# Nanobody substitutions against an Arthrobacter HPt domain-containing protein

Target, an HPt domain-containing protein from Arthrobacter: MCGRPIDGQEGGSNMPKVAPLVSLEALRRLAAELEDEETCRTFVGSFIGTWDERQARLRQAIQASDAKAAMDVVLSVKVSSAMAGAGRLSQLAGNLQVMLLRLGEDIRTSCTMDLFEEIRACGCATMVQLQADYLEPQTGDRGI

Starting nanobody, numbered sequentially along the chain: EVQLVESGGGLVQAGGSLRLSCVASGITFINGARAWYRQPPGNERDWVATILGGFAMYADSVKGRFTVSRDNAKNTLYLQMNSLEPEDTATYYCWDIDDNIWGQGTLVTVSS

Computed backbone of the complex, before any changes:
Amino acid sequence: MCGRPIDGQEGGSNMPKVAPLVSLEALRRLAAELEDEETCRTFVGSFIGTWDERQARLRQAIQASDAKAAMDVVLSVKVSSAMAGAGRLSQLAGNLQVMLLRLGEDIRTSCTMDLFEEIRACGCATMVQLQADYLEPQTGDRGI
Amino acid sequence: EVQLVESGGGLVQAGGSLRLSCVASGITFINGARAWYRQPPGNERDWVATILGGFAMYADSVKGRFTVSRDNAKNTLYLQMNSLEPEDTATYYCWDIDDNIWGQGTLVTVSS
């Protein structure tokens, strides 16, 4: 059993909402808090540029059943994604964090690898959207 | 090559304060995202705080007691820890998110 979020039907609207791939509102708020849009843009660029290494480290840690290394990477994905406005990636990383805590030391399972593949695919889509919508937007307000 | 070196750990009584430092070298994004994590003895590594530029976020367990700050002229990240509790006993790690580099840690022991 893969420990998926509540996929079964329950009364009422009880499924967690799927977080958006990218929230430009969240990025505008971050830039406003910083009072420094260039720092925000550089952070997003670095977030994109280090994604391949980060997801590869996570895959390797899971394949080696290295729970400490896997937890280190998944926590960094969760936090950095939240800061970058990548709520869906952050939510998936949070789901993996919960799974790793339940599994303890033996983390190399098909469920863990399935969730990793969701994270990898979501991360790739996230980086494309951040590049297109935040770093290189075609039209709109650039006064952020 | 980016390197991070933590210092400032030690033994302190409950209720006390301690300030950790993390000196970075080779950093290209001076105002970039950095974080503090901690690993209690026999337990998993826990997120403590993250800073990007001057904006900081904290884990609920340390909010109001810990403050992260940076001195870009010295390439140094600080963690001011106040009102320390025995549960804060851990090895504290500095992490540069943008370069994906971890320090080797500094031990903090809080005795009751």
């Amino acid at each position: 059993m893969c420990g998926r979020p509540i996929d079964g039907q329950e009364g009422g609207s009880n499924m967690p909402k799927v977080a958006p791939l990218v929230s430009l509102e969240a990025l505008r708020r971050l830039a406003a808090e910083l009072e420094d849009e260039e720092t925000c843009r550089t952070f997003v660029g670095s977030f994109i540029g280090t994604w391949d290494e980060r997801q590869a480290r996570l895959r390797q840690a899971i394949q080696a059943s290295d729970a400490k290394a896997a937890m280190d990477v998944v926590l960094s994905v969760k936090v950095s994604s939240a800061m970058a406005g990548a709520g869906r990636l952050s939510q998936l990383a949070g789901n993996l964090q919960v799974m790793l805590l339940r599994l303890g030391e033996d983390i190399r399972t098909s469920c863990t690898m399935d969730l990793f593949e969701e994270i990898r695919a979501c991360g790739c889509a996230t980086m494309v959207q951040l590049q297109a919508d935040y770093l290189e937007p075609q039209t709109g307000d650039r006064g952020i | 090559e980016v390197q991070l070196v933590e210092s400032g750990g030690g033994l302190v009584q409950a209720g006390g304060s301690l300030r950790l430092s993390c000196v970075a070298s080779g950093i290209t994004f001076i105002n970039g995202a950095r974080a503090w994590y901690r690993q209690p003895p026999g337990n998993e590594r826990d997120w403590v705080a993250t800073i990007l530029g001057g904006f900081a976020m904290y884990a609920d367990s340390v909010k109001g007691r810990f403050t992260v700050s940076r001195d870009n002229a010295k390439n140094t990240l600080y963690l001011q820890m106040n009102s320390l509790e025995p549960e804060d006993t851990a090895t504290y790690y500095c992490w540069d998110i943008d370069d994906n580099i971890w320090g080797q840690g500094t031990l903090v022991t809080v005795s009751s």

All structures and outcomes are computed rather than measured, with each effect judged by comparing predicted interfaces.

## L52F

Q: What happens when the binder's CDR2 takes L52F?

A: The modelled interface deteriorates sharply. L52 rests against a largely hydrophobic patch formed by the target's L30, L34, T39, F43 and M83. The mutant has no reliable pose, so its contacts are unknown, but a rigid aromatic ring may fit this patch less well than leucine.

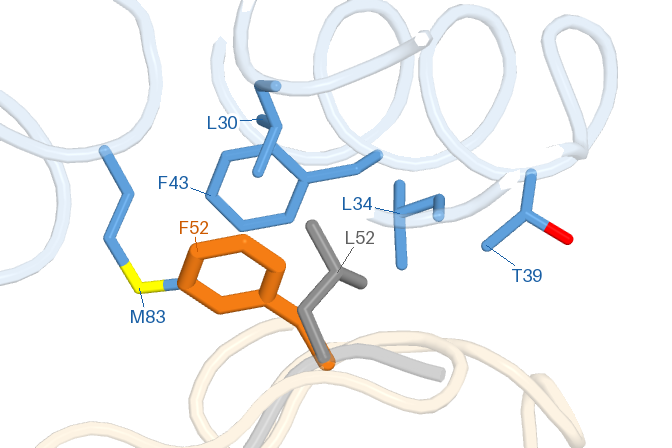
L52F overlaid on the parent pose near target L30, L34, F43 and M83, with the old side chain gray, the new one orange and target residues blue. In every panel, a dashed line is a polar contact in that particular model; the text goes by what most predictions agree on, which may be fewer bonds.

## A33I/L52F/G53P

Q: How does the binder fare with A33I/L52F/G53P?

A: The modelled interface deteriorates badly, and the mutant cannot be placed with confidence. In the parent sequence, CDR1's A33 contacts target F43, while CDR2's G53 grazes target L34 and T39. L52F is damaging alone, so little can be inferred about its companions.

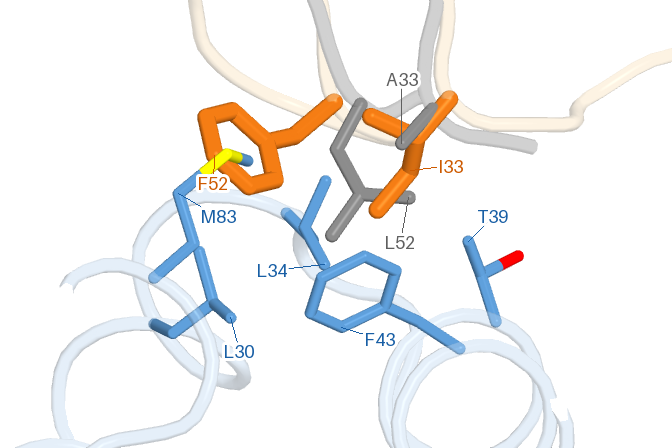
L52F and A33I overlaid on the parent pose near target L30, L34, F43 and M83.

## M57R

Q: What does M57R do in the binder's CDR2?

A: The modelled interface improves greatly. Methionine only brushes target M83, whereas arginine forms a salt bridge with target E33. A long, positive side chain pairing with this acidic residue beside the hydrophobic patch probably explains the gain. This mutant becomes the parent sequence.

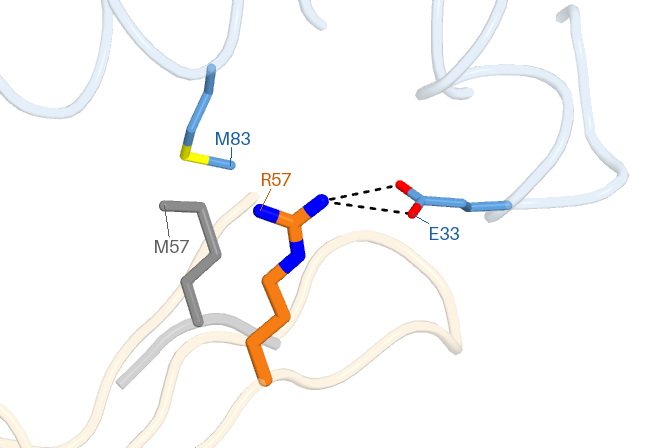
M57R with target E33 and M83.

## A33P/F55L/D99E

Q: What follows from A33P/F55L/D99E, one substitution in each binder CDR?

A: The modelled interface improves. P33 keeps alanine's contacts with target F43 and M83, and L55 reaches target L34 as well as the E33 that phenylalanine touches. Neither acidic residue at binder position 99 makes a lasting contact. Binder D98 gains a hydrogen bond to target S46 but leaves F43. The extra leucine packing may help, although no substitution is isolated. All three join the parent sequence.

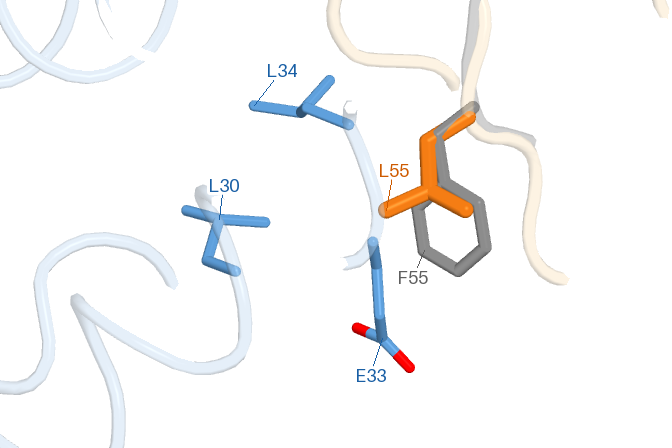
F55L with target L30, E33 and L34.

## F29Y/G53P

Q: How does F29Y/G53P affect the binder?

A: A large deterioration of the modelled interface follows, leaving no dependable pose. CDR1's F29 normally lies against target T39, T42 and F43. Tyrosine adds a polar hydroxyl there, while proline restricts the CDR2 backbone at position 53. Either could be responsible.

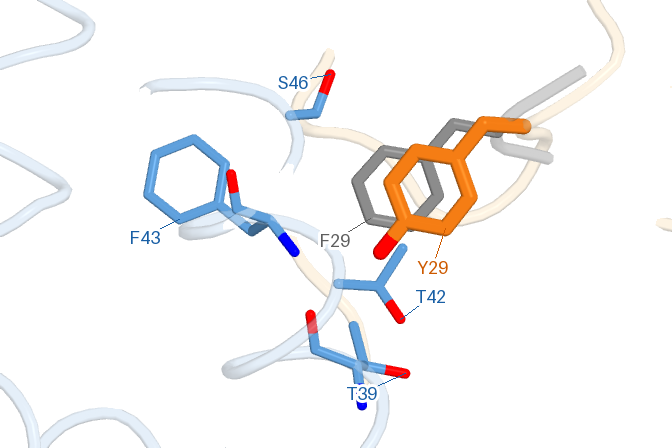
F29Y overlaid on the parent pose near target T39, T42, F43 and S46.

## D98F

Q: What comes of D98F in the binder's CDR3?

A: The modelled interface is essentially unchanged. Aspartate hydrogen-bonds to target S46 and, through a backbone bond, to R54. Phenylalanine instead packs against target F43, S46, F47, R54 and S80. Other contacts form, but binder W95 and I97 leave target V79, and binder W102 loses its hydrogen bond to target D72. Gains and losses appear to cancel, and the parent sequence keeps D98.

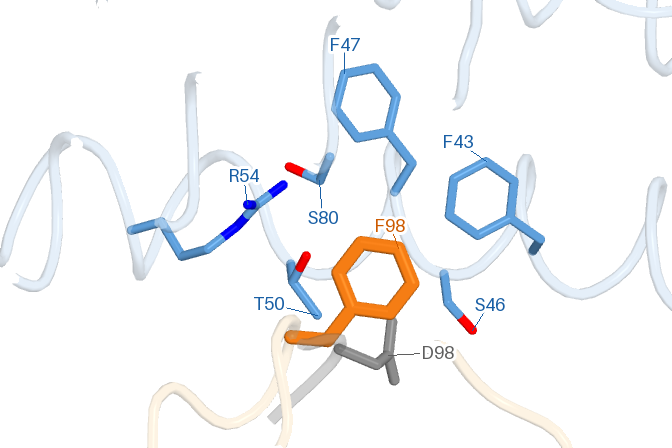
D98F with target F43, S46, F47, R54 and S80.

## G53A/L55I/N100Y

Q: Where does G53A/L55I/N100Y leave the binder?

A: The modelled interface deteriorates markedly. A53 and I55 touch the same target residues as their predecessors. In CDR3, Y100 adds target R54 and R57 to asparagine's contact with S76. However, binder I97 leaves target V79, and binder D98 loses its backbone bond to target R54. Tyrosine may disturb the loop, but the contacts do not identify a culprit.

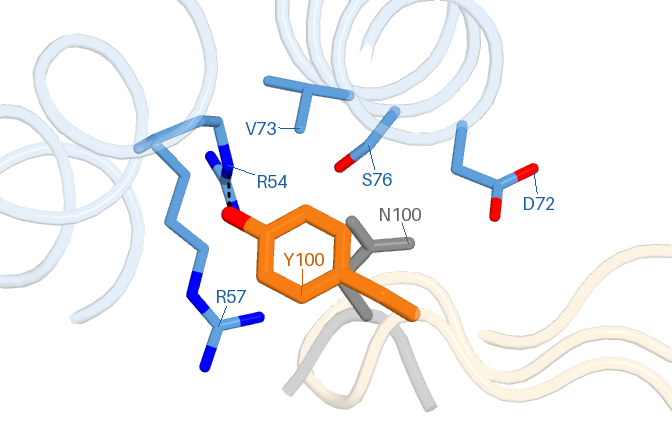
N100Y with target R54, R57, D72, V73 and S76.

## L52Q/L55F/D98S

Q: What is the effect of L52Q/L55F/D98S on the binder?

A: The modelled interface deteriorates steeply, and the pose shifts. Q52 hydrogen-bonds to target E33 but abandons leucine's hydrophobic patch. F55 loses target L34, and S98 trades aspartate's hydrogen bonds for glancing contacts. Lost packing at position 52 is a plausible cause, though the other substitutions may contribute.

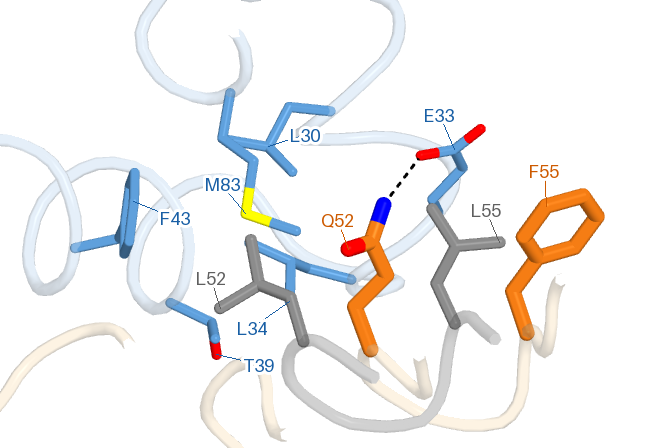
L52Q and L55F with target L30, E33, L34, F43 and M83.

## F29S/L52W/G53H

Q: How does the binder respond to F29S/L52W/G53H?

A: The modelled interface deteriorates severely, with no trustworthy pose. Serine removes the ring that covers target T39, T42 and F43, while tryptophan and histidine add bulk where CDR2 meets target L34 and T39. Lost packing and crowding are both possible.

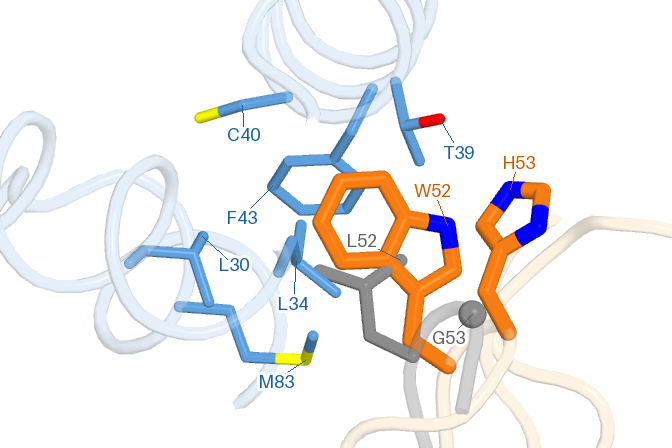
L52W and G53H with target L30, L34, T39, F43 and M83.

## D98F/E99G

Q: What does D98F/E99G do in the binder's CDR3?

A: The modelled interface stays about level. F98 again exchanges hydrogen bonds for packing around target F43 and F47. G99 just grazes target R57, where glutamate has no steady partner. The result resembles D98F alone, suggesting that the side chain at position 99 matters little. Neither substitution is kept.

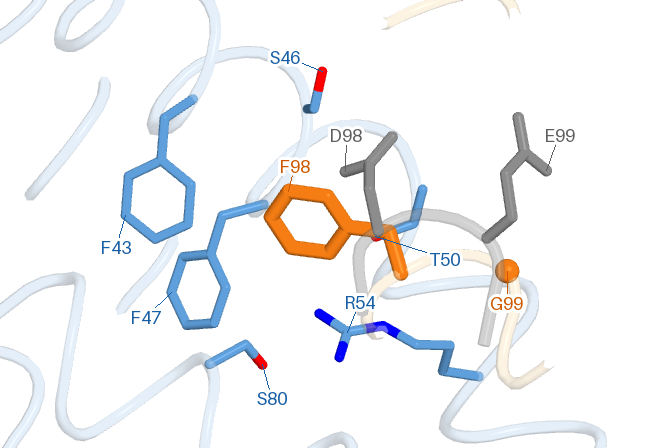
D98F and E99G with target F43, S46, F47, R54 and S80.

## P33A/G53R/L55I

Q: What results from P33A/G53R/L55I in the binder?

A: There is a major deterioration in the modelled interface, and no convincing pose emerges. Alanine at position 33 is tolerated in earlier designs, which casts suspicion on CDR2. Arginine may crowd target L34 and T39, or isoleucine may sit poorly against target E33 and L34. The two effects cannot be separated.

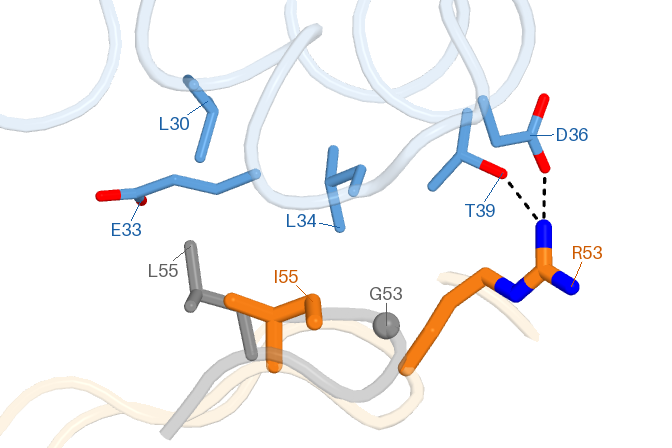
L55I and G53R with target L30, E33, L34, D36 and T39.

## L55H/I97N/N100G

Q: How does L55H/I97N/N100G play out for the binder?

A: The modelled interface deteriorates considerably. H55 still contacts target E33 and L34. In CDR3, N97 touches target F43 but loses isoleucine's packing on V79 and S80 and its backbone bond to R54. G100 swaps contact with target S76 for a backbone bond to R57, and binder W95 leaves target L75. Reduced hydrophobic packing may explain the decline, though no substitution is isolated.

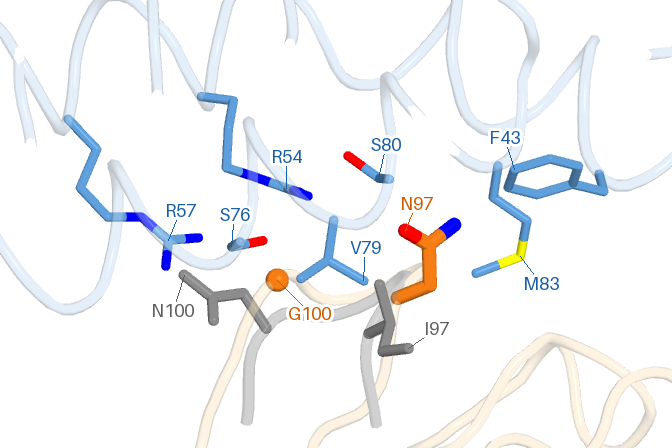
I97N and N100G with target F43, R54, R57, S76, V79 and S80.

## L52P

Q: What happens with L52P in the binder's CDR2?

A: The modelled interface deteriorates drastically, and the binder's placement becomes uncertain. Proline constrains the backbone and probably cannot span the patch from target L30 to M83. Together with L52F, this suggests that leucine's shape matters, beyond simply being nonpolar.

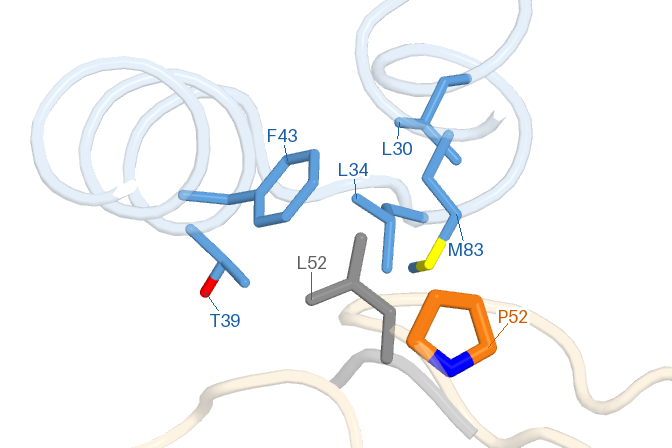
L52P overlaid on the parent pose near target L30, L34, F43 and M83.

## N100A

Q: What does N100A do in the binder's CDR3?

A: The modelled interface shows no clear change. Asparagine rests on target S76, while alanine only skims target R57, D72, V73 and S76. Backbone hydrogen bonds appear between binder I97 and target S76, and between binder E99 and target R57, perhaps offsetting the lost packing. The parent sequence keeps N100.

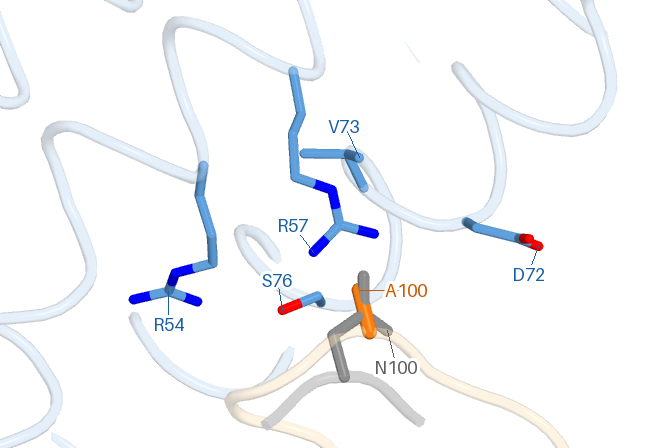
N100A with target R54, R57, D72, V73 and S76.

## D98F/N100A

Q: How does the binder fare with D98F/N100A?

A: The modelled interface improves, although each substitution alone is neutral. F98 replaces aspartate's hydrogen bonds with packing on target F43, S46, F47, R54 and S80, while A100 touches the target only lightly. The backbone bonds seen with N100A recur, and the V79 and D72 contacts lost with D98F alone survive. Alanine may give the loop room to seat the ring without those costs. Both substitutions are kept.

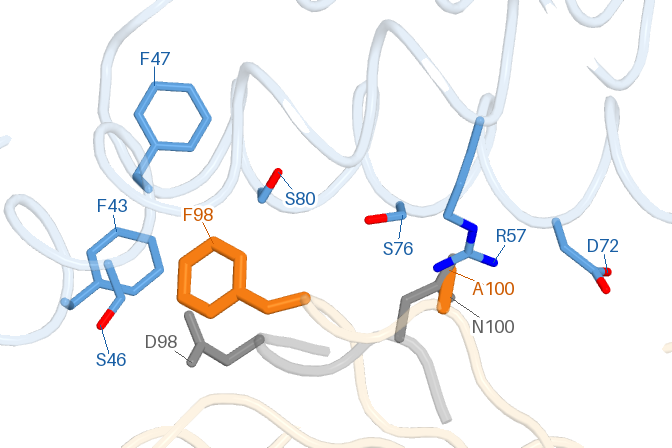
D98F and N100A with target F43, S46, F47, R57, D72, S76 and S80.

## The resulting design

The best design carries A33P/F55L/M57R/D98F/D99E/N100A. Its interface is confidently predicted and greatly improved over the start.

Final sequence: EVQLVESGGGLVQAGGSLRLSCVASGITFINGPRAWYRQPPGNERDWVATILGGLARYADSVKGRFTVSRDNAKNTLYLQMNSLEPEDTATYYCWDIFEAIWGQGTLVTVSS

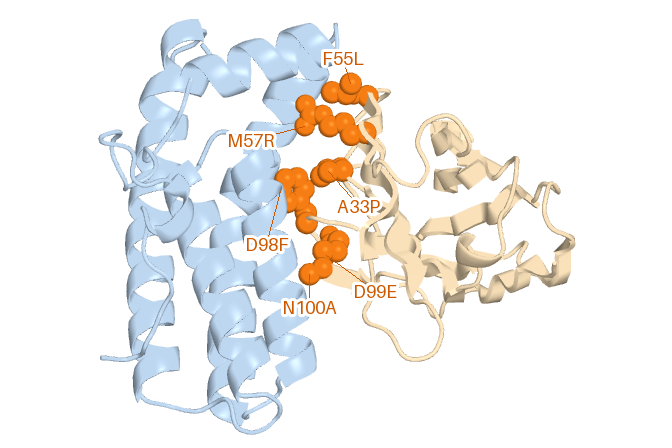
The final complex, with the target pale blue, the binder pale orange and side chains that differ from the start as orange spheres.

## What this target wants from a binder

The predictions favor hydrophobic coverage of the target's helices around F43, with polar contacts alongside. In CDR2, they favor leucine at position 52 against target L30, L34, F43 and M83, and arginine at 57 to pair with target E33. These preferences have the most direct support, from single substitutions.

In CDR3, they favor phenylalanine at 98 against target F43 and F47, provided it comes with the small alanine at 100. Binder I97 covers target V79 and S80, while binder W95 and W102 cover target L75, with W102 also hydrogen-bonding to target D72. In CDR1, F29 and P33 add nonpolar packing on target F43, and N31 hydrogen-bonds to target T39. Binder L55 extends the coverage to target L34, although its benefit and that of P33 are never isolated.

The predictions argue against aromatic, polar or proline replacements for binder L52. Replacing binder F29, G53 or I97 also looks risky, but that evidence comes only from combined substitutions. Additional contacts alone do not ensure a better modelled interface, so each new side chain is best judged together with what its neighbours gain or lose.